Substitutions in an antibody Fv modelled against an Alcanivorax Rieske protein

A surface that mixes hydrophobic side chains with charged ones poses an awkward problem: a binder has to cover the first kind without stripping water from the second and leaving them unpaired. This site, on a Rieske domain-containing protein from Alcanivorax, is such a surface, with leucine, valine, methionine and proline lying among arginines and carboxylates. All structures and binding effects described here are computed predictions, not experimental findings.

The target sequence is: MFHRLVRTMDLYDGLRMPVRVGRDELLLIHEDGQTWLVQRRCPHADFPLDRCTVSGSQLRCPGHGMEFSLRTGQCLTASYRLEQYRIDYDGPWLGVEA

The starting antibody Fv is: VH: EVQLVQSGAEVKKPGSSVKVSCKASGGTSSVYEDSWVRQAPGQGLEWMGAIVPVADFINYAQKFQGRVTITADESTSTAYMELSSLRSEDTAVYYCARMNFRLYAFDYWGQGTLVTVSS VL: NFMLTQPHSVSESPGKTVTISCTRSSGSIDGGHVQWYQQRPGSAPTTVIYENNKRPSGVPDRFSGSIDSSSNSASLTISGLKTEDEADYYCQSWDGSSDDKIFGGGTKLTVL

A model of the two together, with the target as the first chain:
């Protein structure tokens, strides 16, 4: 089932929006023309990623500076993994199949 | 440019409820958070909770959990805050404020709604 | 939730510089960006600083913000004070553990 999250015309670089899909709290990230959907809280210490920095397809958690690949979800310095969700489109809507 | 217009002042008795509305105009984006912030006479600002309508995301301040209900009607561009079991210390000006997620700042504020709770 | 503590009042003469502190009681000040709001009597607040040290369009550059990790605090600095700066000032941050927005107690600035 397609869950609508945002209209594509409303996306902008720097967007960090918390969303709820079922029971999951996720974070919608848009930067450099790319959009990702990830778990909202850092797997290291459960710190919210709402103020994360994104550059070069890497995400930096604002809590303790843990860095994750947005391509693989893998933490760059430890065995933590950032869960990612597949994004789909239906007309003007960006969303997720759940 | 977004403009937030709130419902008028209310006088309430202890134990009753109040529902304040906040109607937005001028905005076209579906990406926003509307917060409710109150200010008792001579006191500071106190955050009560927020709603992200498009994302079905609602959060209540721990102090108000169980007494506050925040809703929105996207078709009328109106947010609502309902506070139940009113006490005299709930006398305050209630503001709605809209946040830009990029900045985490309240960019737009309503004019405020005075709610007076007196017996 | 953490608390943000501000001085109750500060005063200074026109043309001078004032600094308003905002100290976080637990957790790091770095853990949530700090905003500053100005509220003149009878009016809704307006933003003067966001993201610790950035100014919205239309806010004079004599308003500046900073954070200091060693004292776990934020500061609003207003240089070249004008009588129009007389207002209440609130710092605000976000408590990531509870998801609450936390305001400081407010500081009344008097320009004498």
């Amino acid at each position: 089932m397609f869950h609508r999250l945002v209209r594509t015309m409303d996306l902008y670089d720097g967007l960090r929006m918390p969303v709820r899909v079922g029971r999951d709290e996720l974070l919608l990230i848009h930067e450099d023309g790319q959009t990702w959907l990830v778990q909202r809280r850092c797997p290291h210490a459960d710190f919210p990623l709402d103020r994360c920095t994104v550059s070069g397809s890497q995400l930096r958690c604002p809590g303790h500076g843990m860095e994750f690949s947005l391509r693989t979800g893998q933490c760059l310095t430890a065995s933590y993994r950032l869960e990612q969700y597949r994004i789909d489109y239906d007309g003007p809507w960006l969303g997720v199949e759940a | 440019e977004v403009q937030l217009v709130q419902s008028g002042a209310e006088v309430k008795k202890p134990g009753s409820s109040v529902k304040v509305s906040c109607k937005a105009s001028g905005g076209t984006s579906s990406v926003y958070e509307d917060s409710w912030v109150r200010q008792a006479p001579g006191q500071g600002l106190e955050w009560m909770g927020a709603i992200v309508p498009v994302a079905d995301f609602i959060n209540y301040a721990q102090k108000f959990q169980g007494r506050v209900t925040i809703t929105a009607d996207e078709s009328t561009s109106t947010a609502y805050m309902e506070l139940s079991s009113l006490r005299s210390e709930d006398t305050a000006v209630y503001y709605c404020a809209r946040m830009n997620f990029r900045l985490y700042a309240f960019d737009y504020w309503g004019q405020g709604t005075l709610v007076t709770v007196s017996s | 939730n953490f608390m943000l503590t501000q001085p109750h009042s500060v005063s200074e003469s026109p043309g001078k510089t004032v600094t308003i502190s905002c100290t976080r009681s637990s957790g790091s000040i770095d853990g949530g960006h700090v905003q500053w709001y100005q509220q003149r009597p009878g009016s809704a607040p307006t933003t003067v600083i966001y993201e610790n040290n950035k100014r919205p369009s239309g806010v004079p550059d004599r308003f500046s913000g900073s954070i200091d990790s060693s004292s776990n605090s934020a500061s609003l600095t207003i240089s070249g004070l004008k009588t129009e700066d007389e207002a209440d000032y609130y710092c605000q941050s976000w408590d990531g553990s509870s998801d609450d927005k936390i305001f400081g107690g407010g500081t009344k600035l008097t320009v004498l």

Binder residues carry H: for the heavy chain or L: for the light chain, and target residues have no prefix. Numbering runs sequentially along each chain and follows no antibody scheme.

At the outset, CDR-H1 meets R7 and D10, CDR-H2 lies along the strand from M17 to R20, and CDR-H3 reaches from Y12 and L15 across to R51. The light chain faces the loop residues around R40 and P48. Each variant is built on the best design so far, the template, and is discarded unless it improves on it.

Judged against the starting template, the H:F57T variant's predicted hold on the target is looser. In CDR-H2, the ring of H:F57 rests against P18 and E25. Threonine is probably too short to cover that surface, though the variant cannot be placed reliably enough to check.

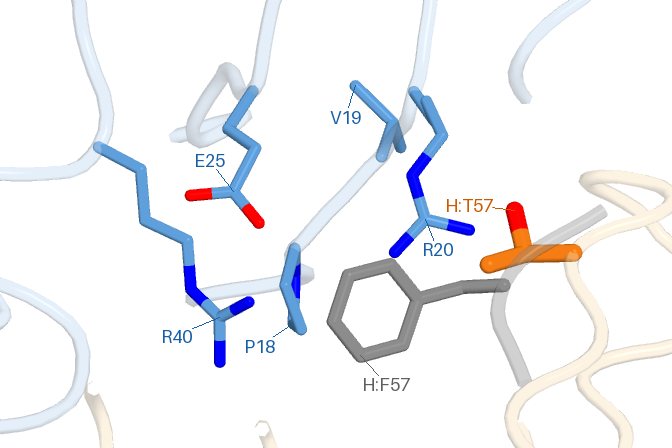
H:F57T is shown with the old side chain in gray, the new one in orange, and target residues P18, V19, R20, E25 and R40 in blue. Each close-up shows one of several predicted models, with close polar atoms joined by dashes; the text goes by what most predictions agree on, which may be fewer bonds.

If the binder takes on L:G96Y, its engagement with the target will likely be greatly enhanced. The glycine in CDR-L3 offers only a backbone hydrogen bond to R41, whereas tyrosine lies against F47 and P48. Aromatic rings pack well on both phenylalanine and proline, and burying this patch plausibly outweighs the lost bond. This variant becomes the template.

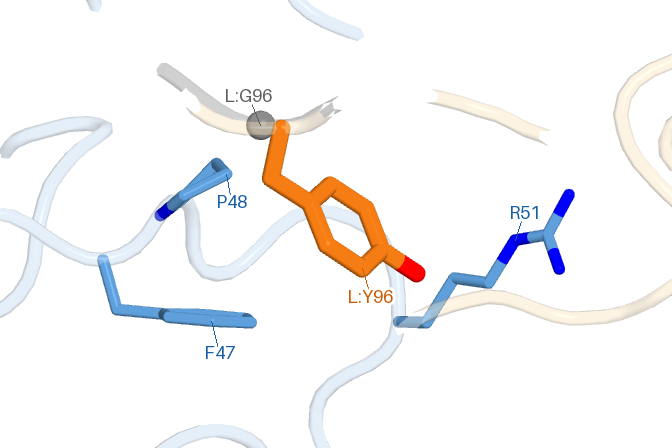
L:G96Y is shown beside target residues F47, P48 and R51.

If you make H:A55Q/H:R102W in this binder, predicted binding goes down. Glutamine keeps the alanine's contact with V19 and reaches L5, but the main-chain hydrogen bond with R20 disappears. In CDR-H3, tryptophan gives up the arginine's contact with Y12 and finds no stable partner. H:S30 gains contacts with R7 and W93, while CDR-H2 loses packing on M17 and P18. Either substitution could be responsible.

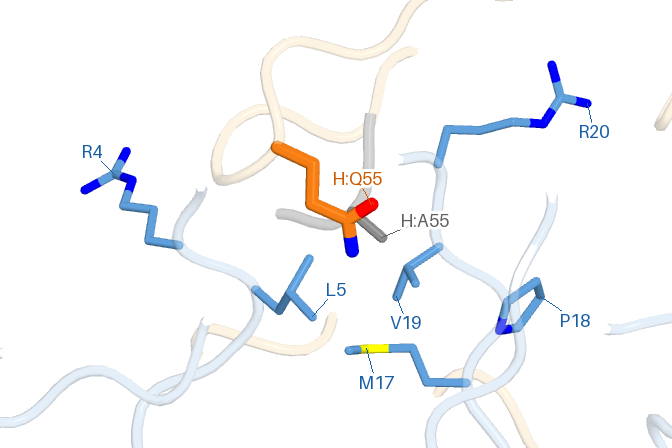
H:A55Q is shown with target residues R4, L5 and M17 through R20.

All told, the L:S97F variant is predicted to bind more weakly. The serine has no persistent target contact, and phenylalanine only grazes R41, D46 and F47. Meanwhile L:H33 loses its hydrogen bond to R51. The ring seems to bury too little to pay for that disturbance.

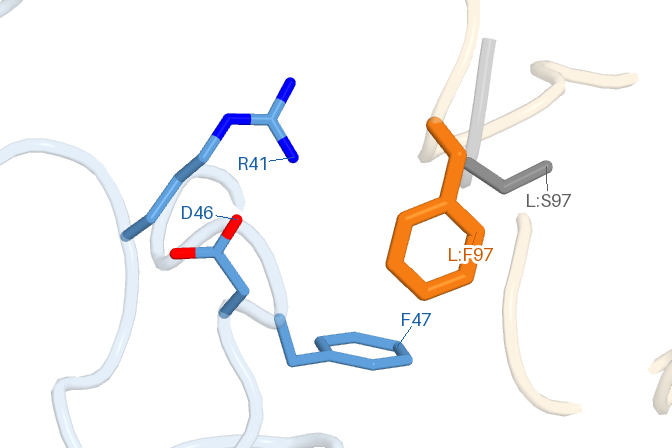
L:S97F is shown near target residues R41, D46 and F47.

Engineered into the template, H:F57L greatly loosens modelled binding. Here the phenylalanine spans P18, V19, E25 and R40, whereas leucine reaches only P18 and R20. Hydrophobicity alone appears insufficient, perhaps because a flat ring can lie along the carbon stems of glutamate and arginine in a way that a shorter, branched side chain cannot.

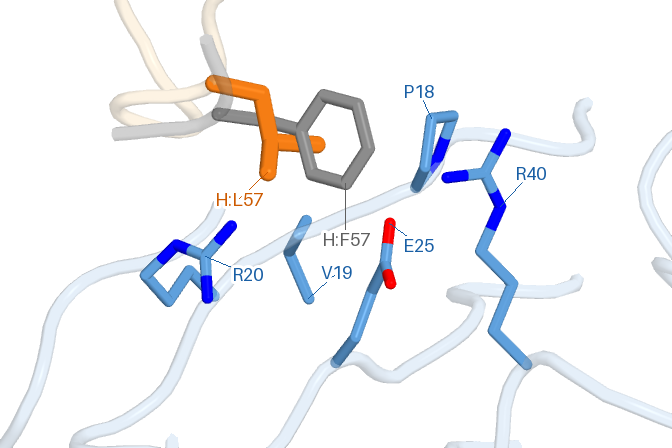
H:F57L is shown with target residues P18, V19, R20, E25 and R40.

Adding H:V31N/H:A55S to the binder should make binding tighter. H:V31 touches M17 in the template; asparagine instead settles against D10 and hydrogen bonds to its backbone. Serine at H:55 retains V19, packs against R20 and hydrogen bonds to the R20 backbone, which alanine engaged through its main chain. H:S30 also gains contacts with V6 and R7, although H:V54 leaves M17 and H:F101 leaves L15. Compact polar groups seem to suit the exposed backbone here, but the credit cannot be divided. Both substitutions pass into the template.

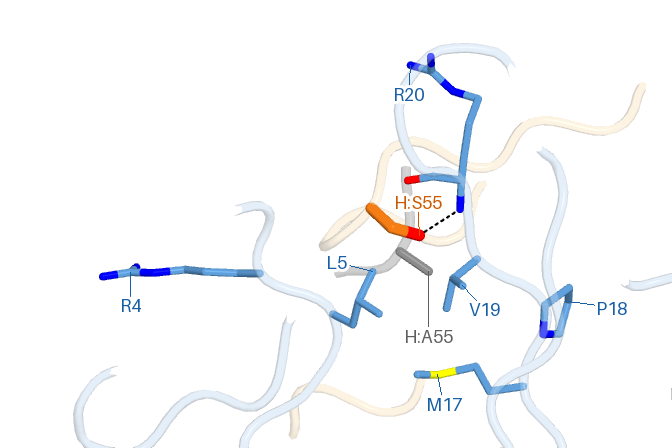
H:A55S is shown with target residues R4, L5 and M17 through R20.

Against this new template, the H:S29L variant's computed hold is far looser. The serine only brushes R7 and D10, and the leucine variant has no dependable bound arrangement. Such light contacts do not explain so large a loss.

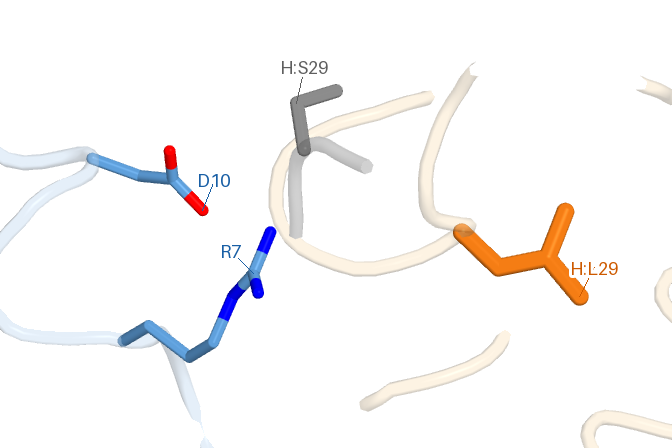
H:S29L is overlaid on the template's pose near target residues R7 and D10.

If the binder takes on H:F57Q/H:Y104Q, its engagement is expected to be severely impaired. H:F57 now covers P18 through R20 along with E25 and R40, while H:Y104 leans on R51 and hydrogen bonds to the R16 backbone. The variant's placement is uncertain. Glutamine can form hydrogen bonds, but presumably cannot replace a broad ring face at one or both positions.

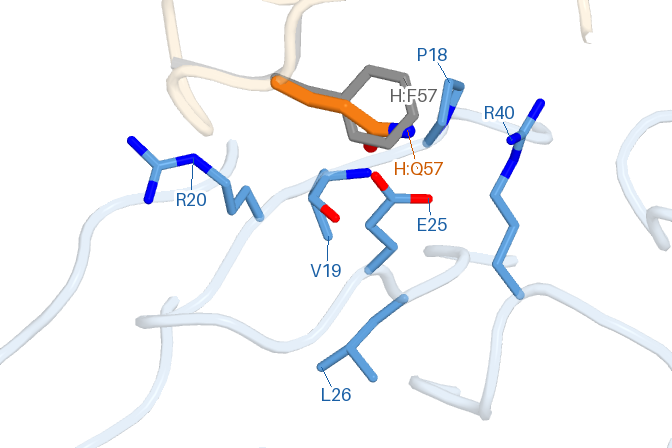
H:F57Q is overlaid on the template's pose among target residues P18 through R20, E25, L26 and R40.

If you make H:S30Y/L:H33Y, computed binding drops sharply. H:S30 nestles among V6, R7 and W93, hydrogen bonding to D10 and the R7 backbone, and L:H33 rests on R51. Neither tyrosine can be located with confidence. Crowding at the serine's snug site is a reasonable suspicion, though the light-chain change may contribute.

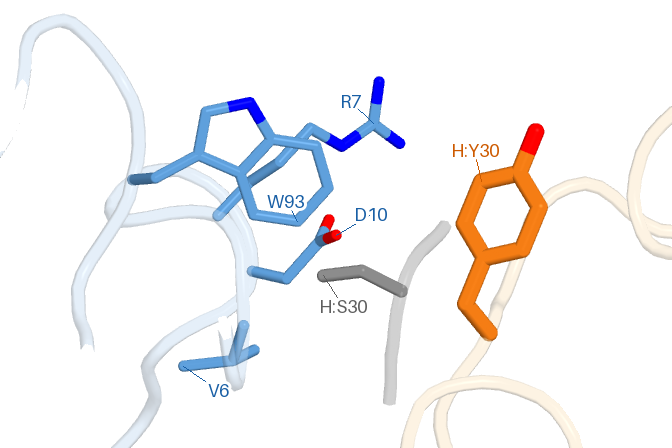
H:S30Y is shown with target residues V6, R7, D10 and W93.

Overall, the L:W94K variant binds much more weakly in the prediction. The CDR-L3 tryptophan lies across P48, D50 and R51. Lysine makes a salt bridge to D50, but sacrifices that packing and brings a positive charge near R40. Farther away, H:S55 loses its hold on R20. An ion pair is apparently poor compensation for an indole on this arginine-rich surface.

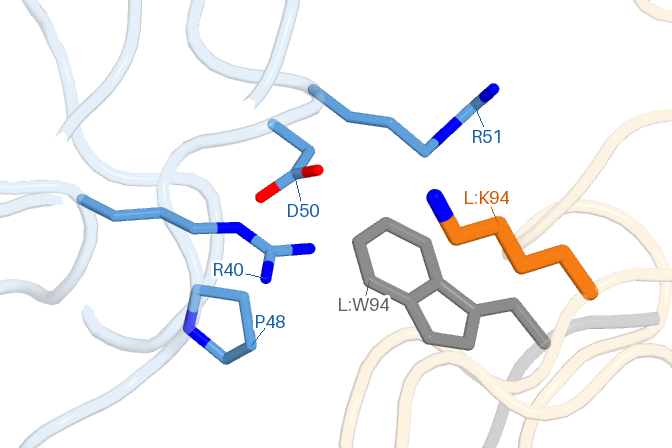
L:W94K is shown with target residues R40, P48, D50 and R51.

Built into the template, H:S55D/L:H33D is predicted to loosen binding greatly. H:S55 contacts V19 and R20, and L:H33 contacts R51, so each aspartate replaces a residue beside an arginine. Yet no well-defined complex emerges. Dehydrating a carboxylate next to V19 and the strand backbone could be costly, although the two changes are not separated here.

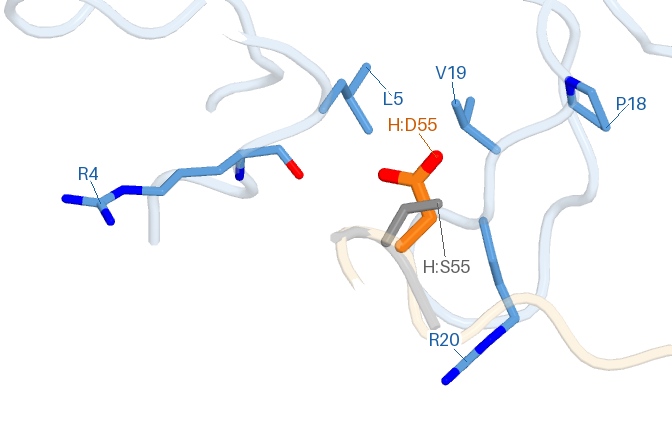
H:S55D is overlaid on the template's pose beside target residues R4, L5, P18, V19 and R20.

Adding H:S30K/H:F57Y is expected to make binding far weaker. Lysine puts a long, charged side chain where serine bonds to R7 and D10, and tyrosine adds a hydroxyl to the ring lying between P18, E25 and R40. With no trustworthy geometry for the pair, we cannot tell whether that hydroxyl would be tolerated alone.

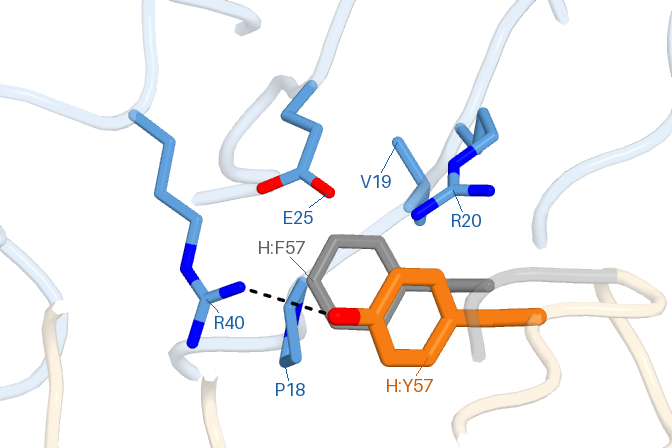
H:F57Y is shown with target residues P18, V19, R20, E25 and R40.

Relative to the template, the H:Y104I variant's modelled hold is far looser. Tyrosine links the R16 backbone to R51, hydrogen bonding to one and packing against the other. The variant's binding mode is unresolved, but isoleucine has neither hydroxyl nor ring, and probably fails at both jobs.

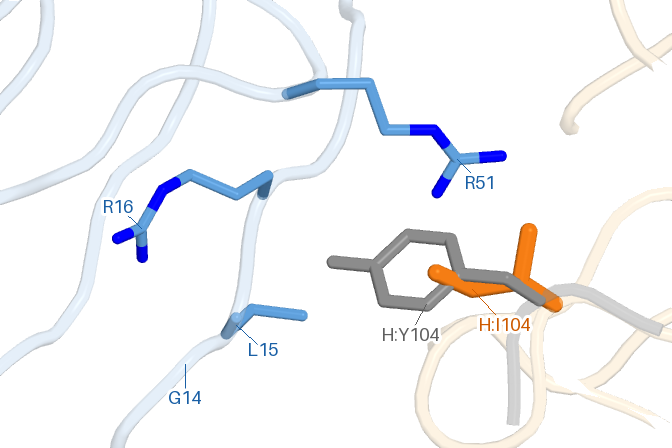
H:Y104I is shown with target residues G14, L15, R16 and R51.

If the binder takes on H:D56E/L:W94L, its predicted engagement is badly impaired. Glutamate preserves the aspartate's salt bridge and backbone hydrogen bond to R20, although both H:55 and H:56 stop packing against that arginine. Leucine at L:94 keeps none of the tryptophan's contacts with P48, D50 and R51. The missing indole is a natural suspect, but the looser fit around R20 may matter too.

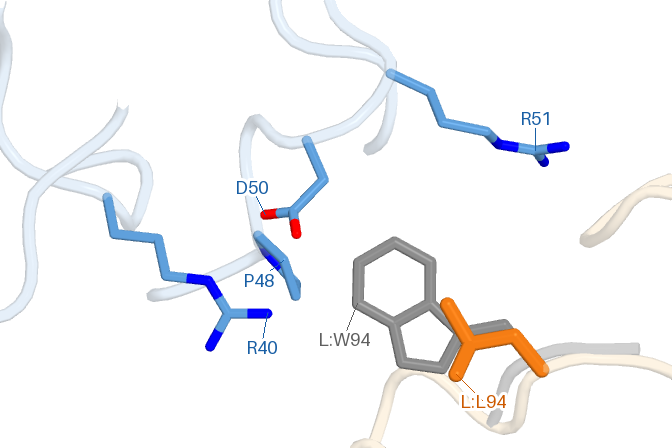
L:W94L is shown with target residues R40, P48, D50 and R51.

If you make H:S29H/L:W94Y, modelled binding falls steeply. Histidine replaces a serine at the fringe of R7 and D10, and tyrosine puts a smaller ring in place of the indole over P48, D50 and R51. The new contacts cannot be assigned reliably. Both positions have already been sensitive to single substitutions, so either may account for this.

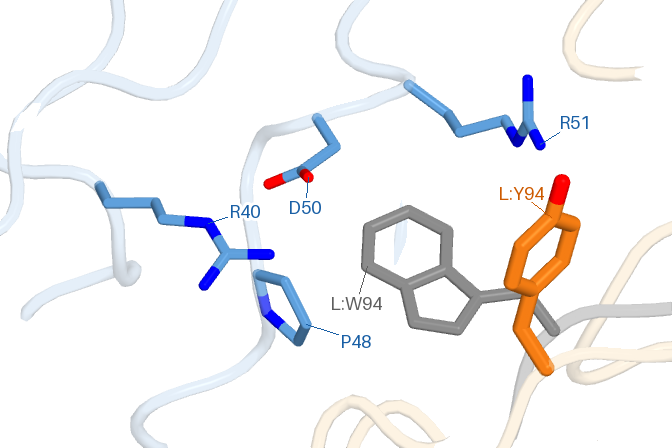
L:W94Y is shown with target residues R40, P48, D50 and R51.

On balance, the H:S30M variant is computed to bind far more weakly. Methionine still touches R7, but loses V6, W93 and the hydrogen bonds to R7 and D10. Its neighbours rearrange too, with the packing of H:N31 moving from D10 to L15, and that of H:V54 from R4 and L5 to M17. This isolated change suggests that the site needs a small hydrogen-bonding residue, consistent with the tyrosine and lysine variants.

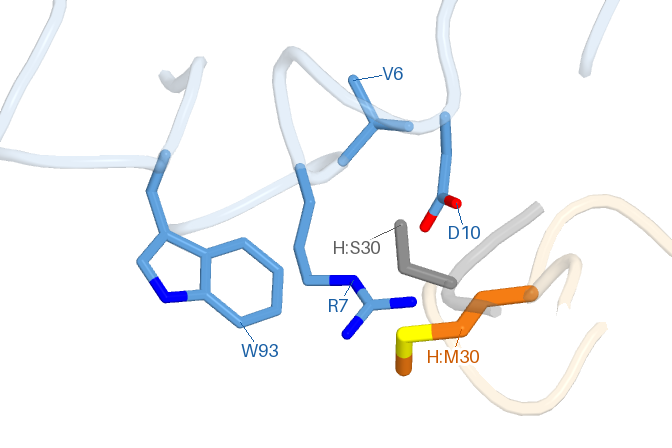
H:S30M is shown with target residues V6, R7, D10 and W93.

Introduced into the template, L:H33D/L:W94K greatly loosens predicted binding. Aspartate trades the histidine's packing on R51 for a salt bridge, and lysine again pairs with D50. However, the indole's packing is gone, lysine sits near R40, L:D99 approaches the like-charged E25, and CDR-H1 loses packing on V6, R7 and D10. The added ion pair does not rescue L:W94K.

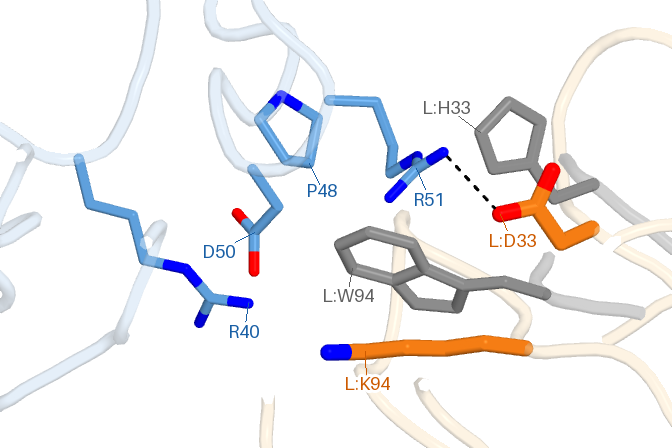
L:H33D/L:W94K is shown with target residues R40, P48, D50 and R51.

Adding H:S30Y/L:Y96F should make binding much weaker, by the prediction. It removes both the serine that bonds to R7 and D10 and the hydroxyl of the ring lying on F47 and P48, and no convincing bound structure results. Given H:S30M, bulk at H:30 is the likelier cause, and the value of the L:Y96 hydroxyl remains unknown.

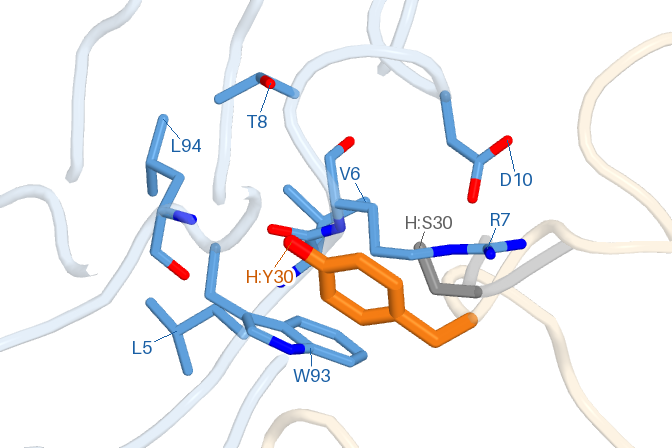
H:S30Y is overlaid on the template's pose among target residues V6, R7, D10 and W93.

The best design overall is therefore H:V31N/H:A55S/L:G96Y, which has a confidently modelled interface and is predicted to bind far better than the starting Fv.

Its sequence is: VH: EVQLVQSGAEVKKPGSSVKVSCKASGGTSSNYEDSWVRQAPGQGLEWMGAIVPVSDFINYAQKFQGRVTITADESTSTAYMELSSLRSEDTAVYYCARMNFRLYAFDYWGQGTLVTVSS VL: NFMLTQPHSVSESPGKTVTISCTRSSGSIDGGHVQWYQQRPGSAPTTVIYENNKRPSGVPDRFSGSIDSSSNSASLTISGLKTEDEADYYCQSWDYSSDDKIFGGGTKLTVL

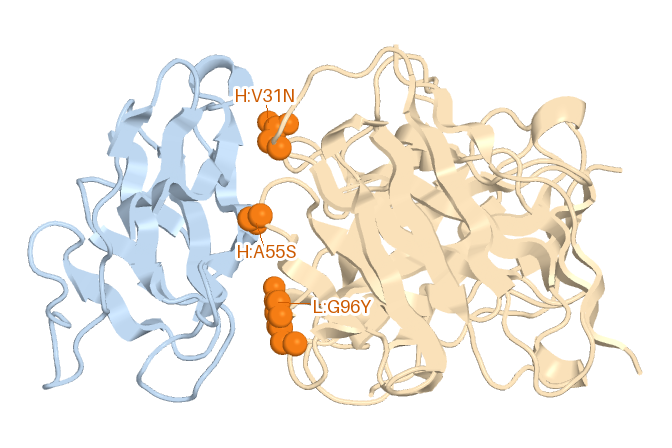
The whole final complex is shown with the target in pale blue, the binder in pale orange, and the side chains of H:V31N/H:A55S/L:G96Y as orange spheres.

For this target, the predictions favor aromatic faces over the prolines and the stems of charged side chains. That means phenylalanine at H:57 against P18, E25 and R40, tryptophan at L:94 across P48, D50 and R51, and tyrosine at H:104 between R16 and R51. Tyrosine at L:96, covering F47 and P48, is the one gain traceable to a single substitution.

Along the exposed backbone at R7, D10 and R20, they favor small polar residues: serine at H:30, and asparagine at H:31 together with serine at H:55. The modelled interface also includes salt bridges from H:D56 to R20 and from L:D99 to R40 and R41, though their worth is not tested separately. The predictions argue against adding bulk at H:29, H:30 or L:97, replacing the interface rings with aliphatic or small polar side chains, and giving up broad packing to gain a salt bridge.